# Designing a nanobody against an MmcQ/YjbR family protein

Our target is an MmcQ/YjbR family DNA-binding protein from Streptosporangiales.

Target sequence: MADGSQRDRVIAECLAKQGSVEDYPFGDEVAVFKVAGRMFALVPLGSPPASISLKCDPDLAVDLRGRYAAITAGYHLNKRHWNTIILDGSVPEEELLELIDHSYDLVVTRLTKAQRDELLP

Starting nanobody, numbered sequentially along its chain: QVQLQESGGGLVQPGGSLRLSCAASGFTVGNPKMGWFRQAPGKEREFVAASYQSIGFKNYADSVKGRFTISTDNAKNTVYLQMNSLNSGDTAVYYCAAKERGIFFTGDDHGIQYWGQGTQVTVSS

Every structure and binding outcome here is a computed prediction, not a measurement.

## CDR2 and the surface around target Glu98

We begin with the binder substitutions Ile55Lys, Gly102Gln and Thr106Ser. Ile55, in CDR2, nestles among target Glu95, Glu98, Leu99 and His102. In CDR3, Gly102 grazes target Asp101, and Thr106 hydrogen-bonds to target Thr109. If we make these substitutions, the nanobody is predicted to bind far worse. No reliable complex emerges. Burying a charge beside target Leu99 may be costly, but we can't separate the three effects.

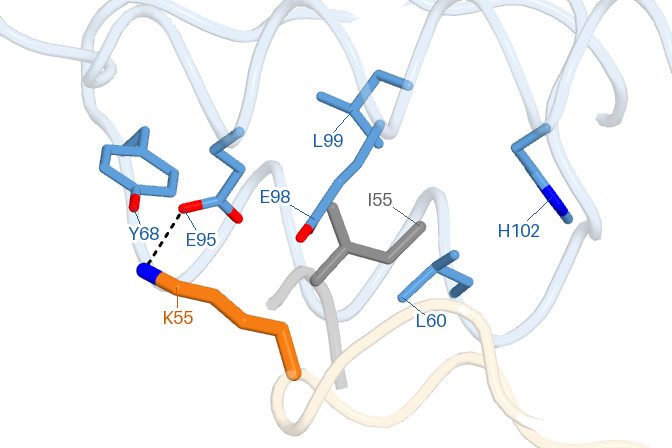
Ile55Lys, with the old side chain gray, the new one orange, and target residues including Leu99 and His102 blue. Here and below, any dashes link polar atoms that lie close in one sampled model; the discussion ignores those that don't recur across predictions.

Back on the starting design, we try Tyr52Asp, Ser54Thr and Phe57Gln. Tyr52 and Ser54 hydrogen-bond to target Asp105 and Glu98 respectively, while Phe57 rests on target Asp57, Leu60 and His102. This mutant is worth a look, because it severely impairs predicted binding. It finds no convincing pose, plausibly because it removes two rings and brings an acid to an acidic surface.

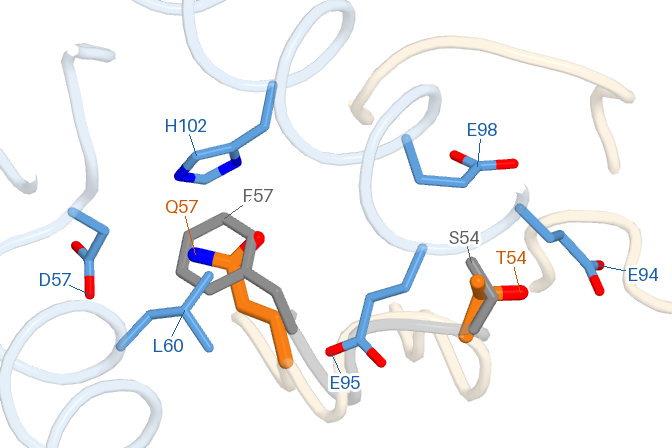
Ser54Thr and Phe57Gln with target Leu60, Glu98 and His102.

Next come Ser54Leu and Phe105Ile. Ser54 lies against target Glu94 and Glu98, and Phe105, in CDR3, against target Val108. Here's the takeaway: predicted binding improves. Leu54 gives up the side-chain hydrogen bond to target Glu98 but keeps the backbone one, and Ile105 adds target Leu120. Better nonpolar packing at either site could explain the gain. We carry both forward.

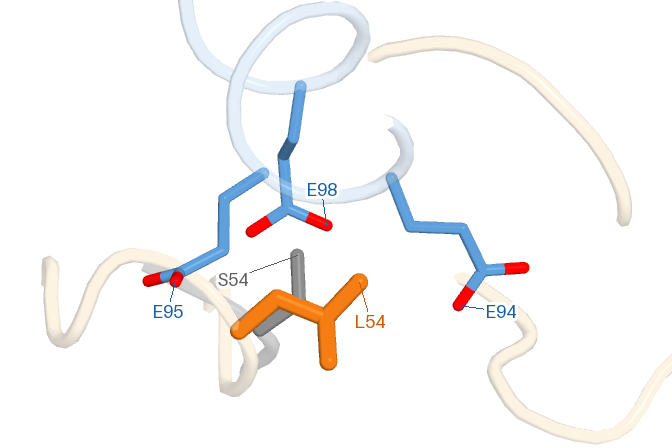
Ser54Leu with target Glu94, Glu95 and Glu98.

On that design we try Leu54Phe, Ile103Pro and Phe104Leu. Leu54 covers target Glu94 and Glu98, Ile103 meets target Asp101 and Asp105, and Phe104 brushes the latter. Swapping these in should leave about as good a binder, by prediction. Phe54 adds target Glu95, while Pro103 loses most of its contact. Gains and losses may cancel, and we keep the best design so far.

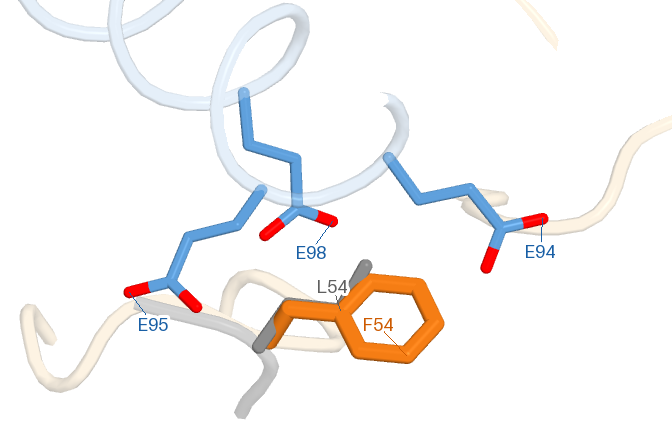
Leu54Phe with target Glu94, Glu95 and Glu98.

Now consider Ile55Leu and Phe57Tyr. Both original residues touch target Leu60 and His102. Following these substitutions, the modelled complex shows impaired binding. Tyr57 gains a hydrogen bond to target Asp57, but neither new residue reaches target His102, which may matter more.

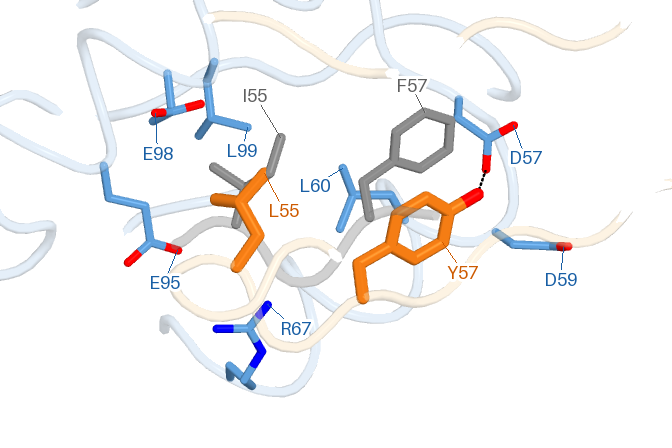
Ile55Leu and Phe57Tyr with target Asp57, Leu60 and Leu99.

Our next mutant combines Asn31Gln, in CDR1, with Tyr52Arg and Leu54Val. All three originals touch target Glu98, Asn31 only lightly. The combination is predicted to disfavor complex formation. Arg52 forms salt bridges with target Glu98 and Asp105, yet binder positions 54 and 55 lose their backbone hydrogen bonds to that glutamate. Charge pairing apparently doesn't compensate.

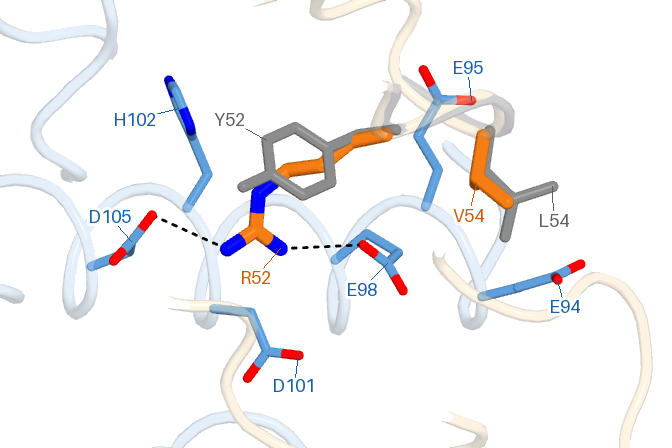
Leu54Val and Tyr52Arg with target Glu98, Asp101 and Asp105.

## CDR3 and the target's C-terminal stretch

Take Leu54Lys, Ile103Tyr and Thr106Leu. Leu54 sits on target Glu94 and Glu98, Ile103 on target Asp101 and Asp105, and Thr106 skims target Thr109 and Arg116. If we make these substitutions, we expect about equally good binding. Lys54 keeps the backbone bond, and Tyr103 reaches target Tyr104, Val108 and Leu119. Binder Asp108 loses its salt bridge, perhaps offsetting the gains. We carry none forward.

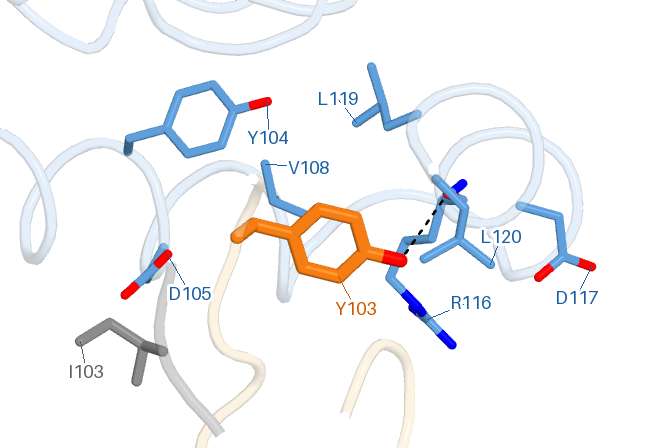
Ile103Tyr with target Tyr104, Val108 and Leu119, the old binder overlaid on the new pose.

What about Thr106Val and Asp108Glu? Thr106 makes only glancing contact, and Asp108 pairs with target Arg116. This mutant deserves a look, because it impairs computed binding. Glu108 bridges target Lys113 and Arg116 but approaches the like-charged target Asp117, and binder Ile55 loses its backbone bond to target Glu98. Either could contribute.

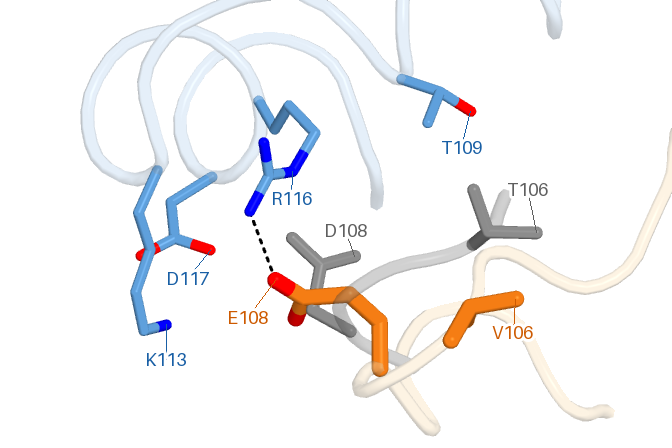
Asp108Glu and Thr106Val with target Thr109, Lys113, Arg116 and Asp117.

## The patch around target Leu60, Arg67 and His102

Now we try Tyr52Asn, Gly56Tyr and Ile103His. Tyr52 leans on target Glu98, Gly56 grazes target Arg67, and Ile103 meets target Asp101 and Asp105. The takeaway: predicted binding deteriorates. Each newcomer finds a partner, with Asn52 hydrogen-bonding to target Glu98. But binder Leu54 and Ile55 lose their backbone bonds to that residue, suggesting a less well seated loop.

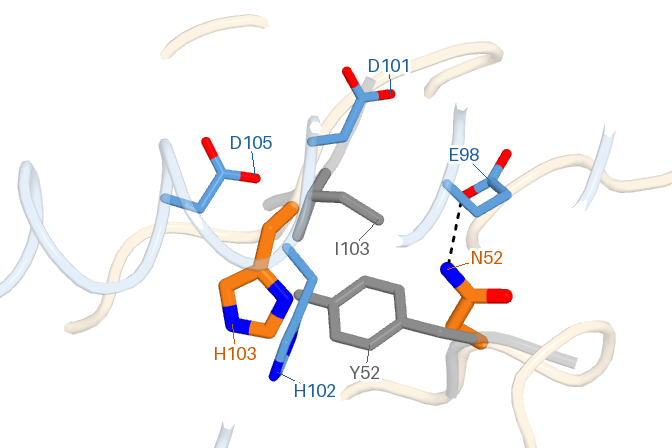
Ile103His and Tyr52Asn with target Glu98 and Asp105.

Next are Asn31Thr and Ile55Leu. Asn31 brushes target Glu98, while Ile55 fits among target Leu60, Glu98, Leu99 and His102. Swapping these in is expected to leave a weaker binder. Thr31 makes no lasting contact. Leu55 keeps its backbone bonds but misses target Leu60 and His102, so where the side chain branches may matter.

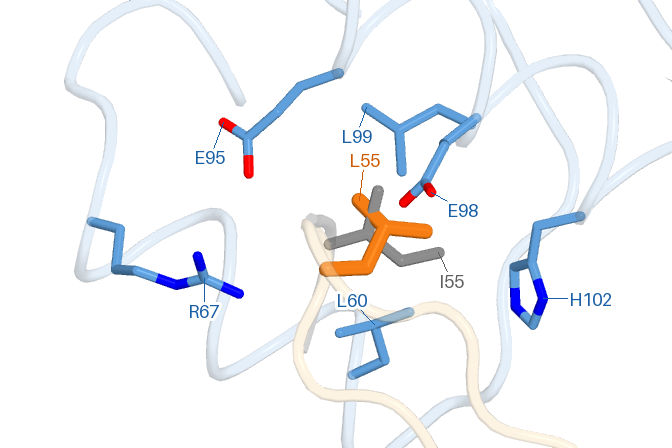
Ile55Leu with target Leu60, Leu99 and His102.

Another mutant joins Ile55Leu, in that same patch, to Gly102His and Asp108Ser. Gly102 lightly touches target Asp101, and Asp108 pairs with target Arg116. Following these substitutions, the complex shows impaired predicted binding. The nanobody shifts, the salt bridge goes, and Leu55 again misses target Leu60 and His102. Any of these could contribute.

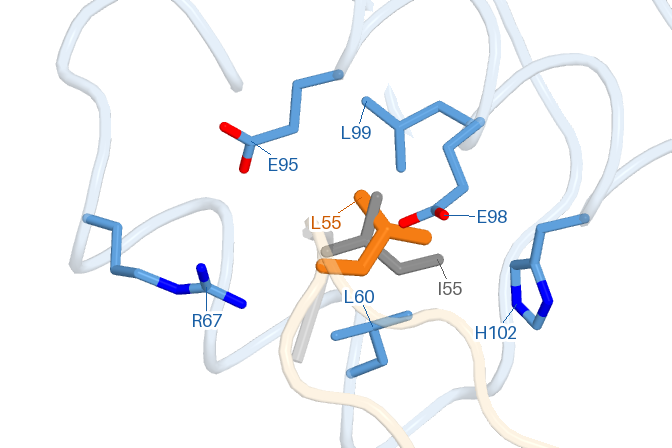
Ile55Leu with target Leu60, Glu98 and His102.

Now take Lys33Val, Gln53Ser and Ile55Leu. All three originals meet target Glu98: Lys33, in CDR1, through a salt bridge, Gln53 faintly, and Ile55 through both backbone and side chain. This combination is predicted to strongly disfavor complex formation. We get no dependable pose, though losing a positive charge may compound a poorer fit at binder position 55.

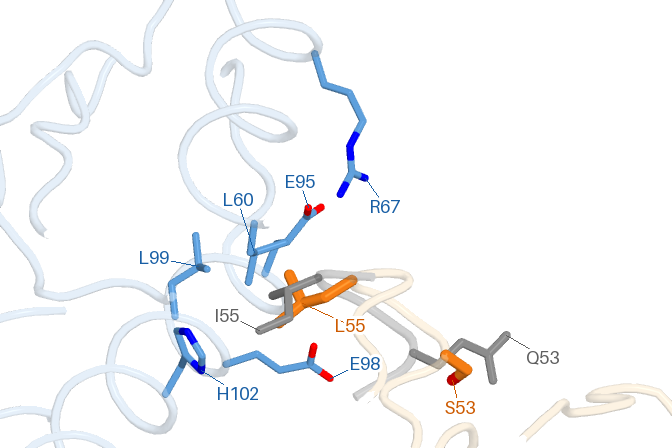
Ile55Leu and Gln53Ser with target Glu95, Glu98 and His102.

Ile55Val and Phe57Ile alter both residues that cover target Leu60 and His102. If we make them, predicted binding becomes far worse. The binder's placement is uncertain, but two smaller side chains plausibly leave this patch underfilled.

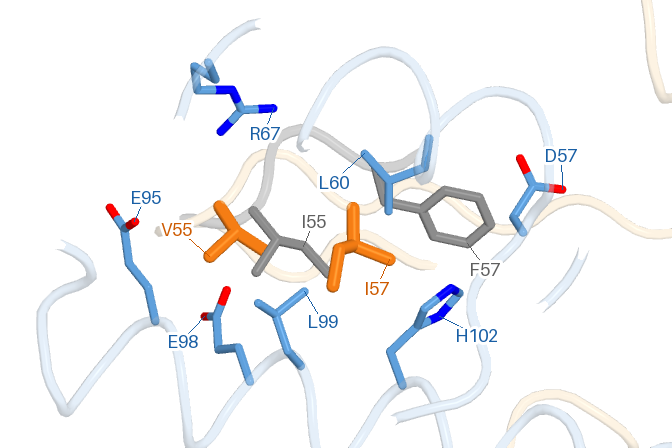
Ile55Val and Phe57Ile with target Asp57, Leu60 and His102.

Suppose we pair Ile55Val with Phe104Tyr, replacing the same isoleucine and a ring that skims target Asp105. This one merits a look, because it impairs modelled binding. Tyr104 settles against target Asp105, but Val55 loses packing with target Leu60, Glu98 and His102. Valine is probably too short.

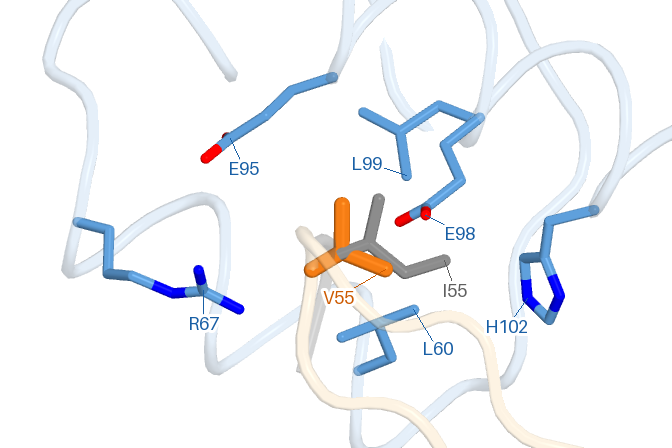
Ile55Val with target Leu60, Glu98 and His102.

Then come Ile55Phe and Ile105Arg. Ile55 occupies the patch by target Leu99, and Ile105 touches target Val108 and Leu120. Here's the takeaway: predicted binding deteriorates sharply. Without a trustworthy pose, we can only suggest that the ring is too bulky, or that arginine suits its nonpolar neighbors poorly.

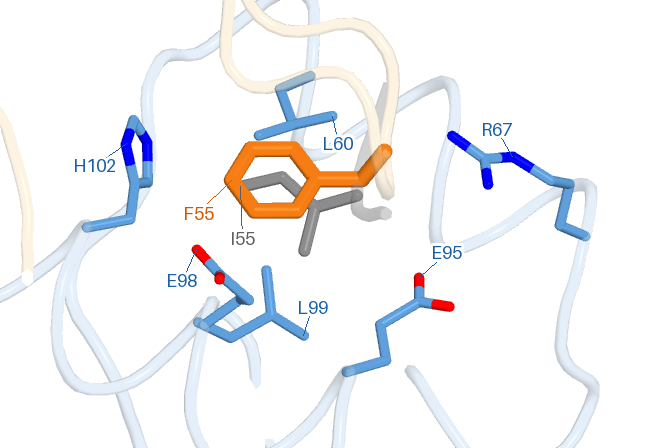
Ile55Phe with target Leu60, Leu99 and His102.

## The flanks, near target Asp117 and Glu94

Consider Gly56Ile, Phe104Arg and His110Val. Gly56 and Phe104 graze target Arg67 and Asp105 respectively. His110 lies against target Arg116, Asp117 and Leu120, hydrogen-bonding to the aspartate. Swapping these in is expected to leave a much weaker binder. Val110 retains only target Leu120, the pose moves, and binder Ile55 loses its backbone bond to target Arg67. Disturbing both loops may explain the drop.

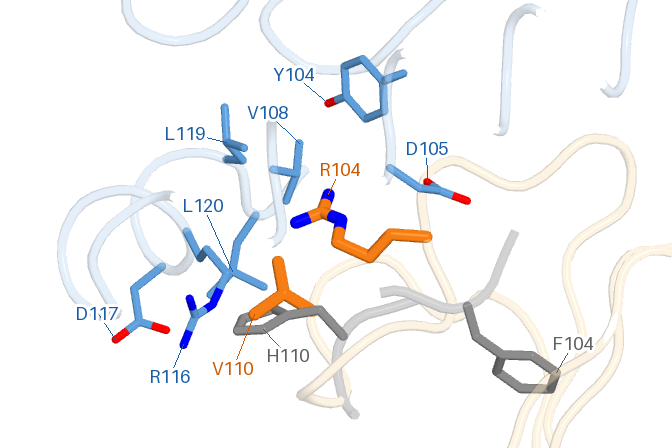
His110Val and Phe104Arg with target Asp105, Asp117 and Leu120.

Now we try Gly30Lys, Lys33Arg and Gln53Arg. Gly30, in CDR1, has no lasting contact, Lys33 pairs with target Glu98, and Gln53 brushes it. Following these substitutions, the modelled complex shows improved binding. Lys30 reaches target Glu94, Arg33 forms a salt bridge with target Asp101, and Arg53 makes a backbone hydrogen bond to target Glu98. Extra positive charge plausibly suits this acidic helix, though no single substitution can take the credit. We keep all three.

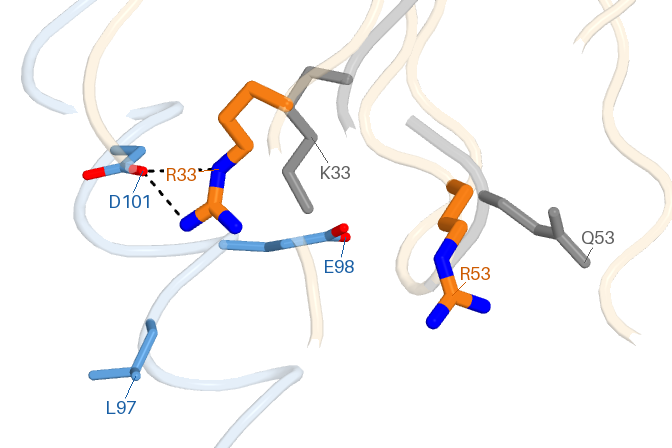
Lys33Arg and Gln53Arg with target Leu97, Glu98 and Asp101.

## The whole interface

Our best design overall carries Gly30Lys, Lys33Arg, Gln53Arg, Ser54Leu and Phe105Ile. It is predicted to bind far better than the start, with moderate confidence in the interface.

Final sequence: QVQLQESGGGLVQPGGSLRLSCAASGFTVKNPRMGWFRQAPGKEREFVAASYRLIGFKNYADSVKGRFTISTDNAKNTVYLQMNSLNSGDTAVYYCAAKERGIFITGDDHGIQYWGQGTQVTVSS

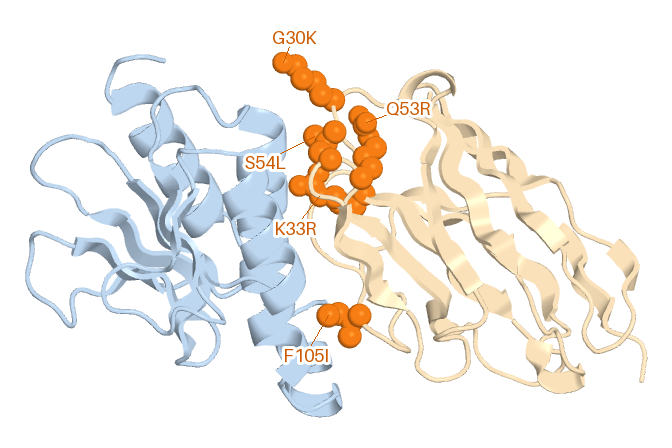
The final complex, with the target pale blue, the binder pale orange, and substituted side chains as orange spheres.

So what does this target want? The predictions favor a CDR2 held by backbone hydrogen bonds to target Glu98 and Arg67, with binder Ile55 and Phe57 covering target Leu60 and His102, and binder Tyr52 alongside. Every mutant replacing one of those three fares worse, although none changes it alone.

Around that core, they favor basic side chains at binder positions 30, 33 and 53, taken together, and leucine at 54 paired with isoleucine at 105. Binder positions 54 and 103 appear to tolerate some variety. The predictions argue against reshaping or charging binder position 55, removing the rings at 52 and 57, and trading CDR2's backbone bonds for new side-chain contacts.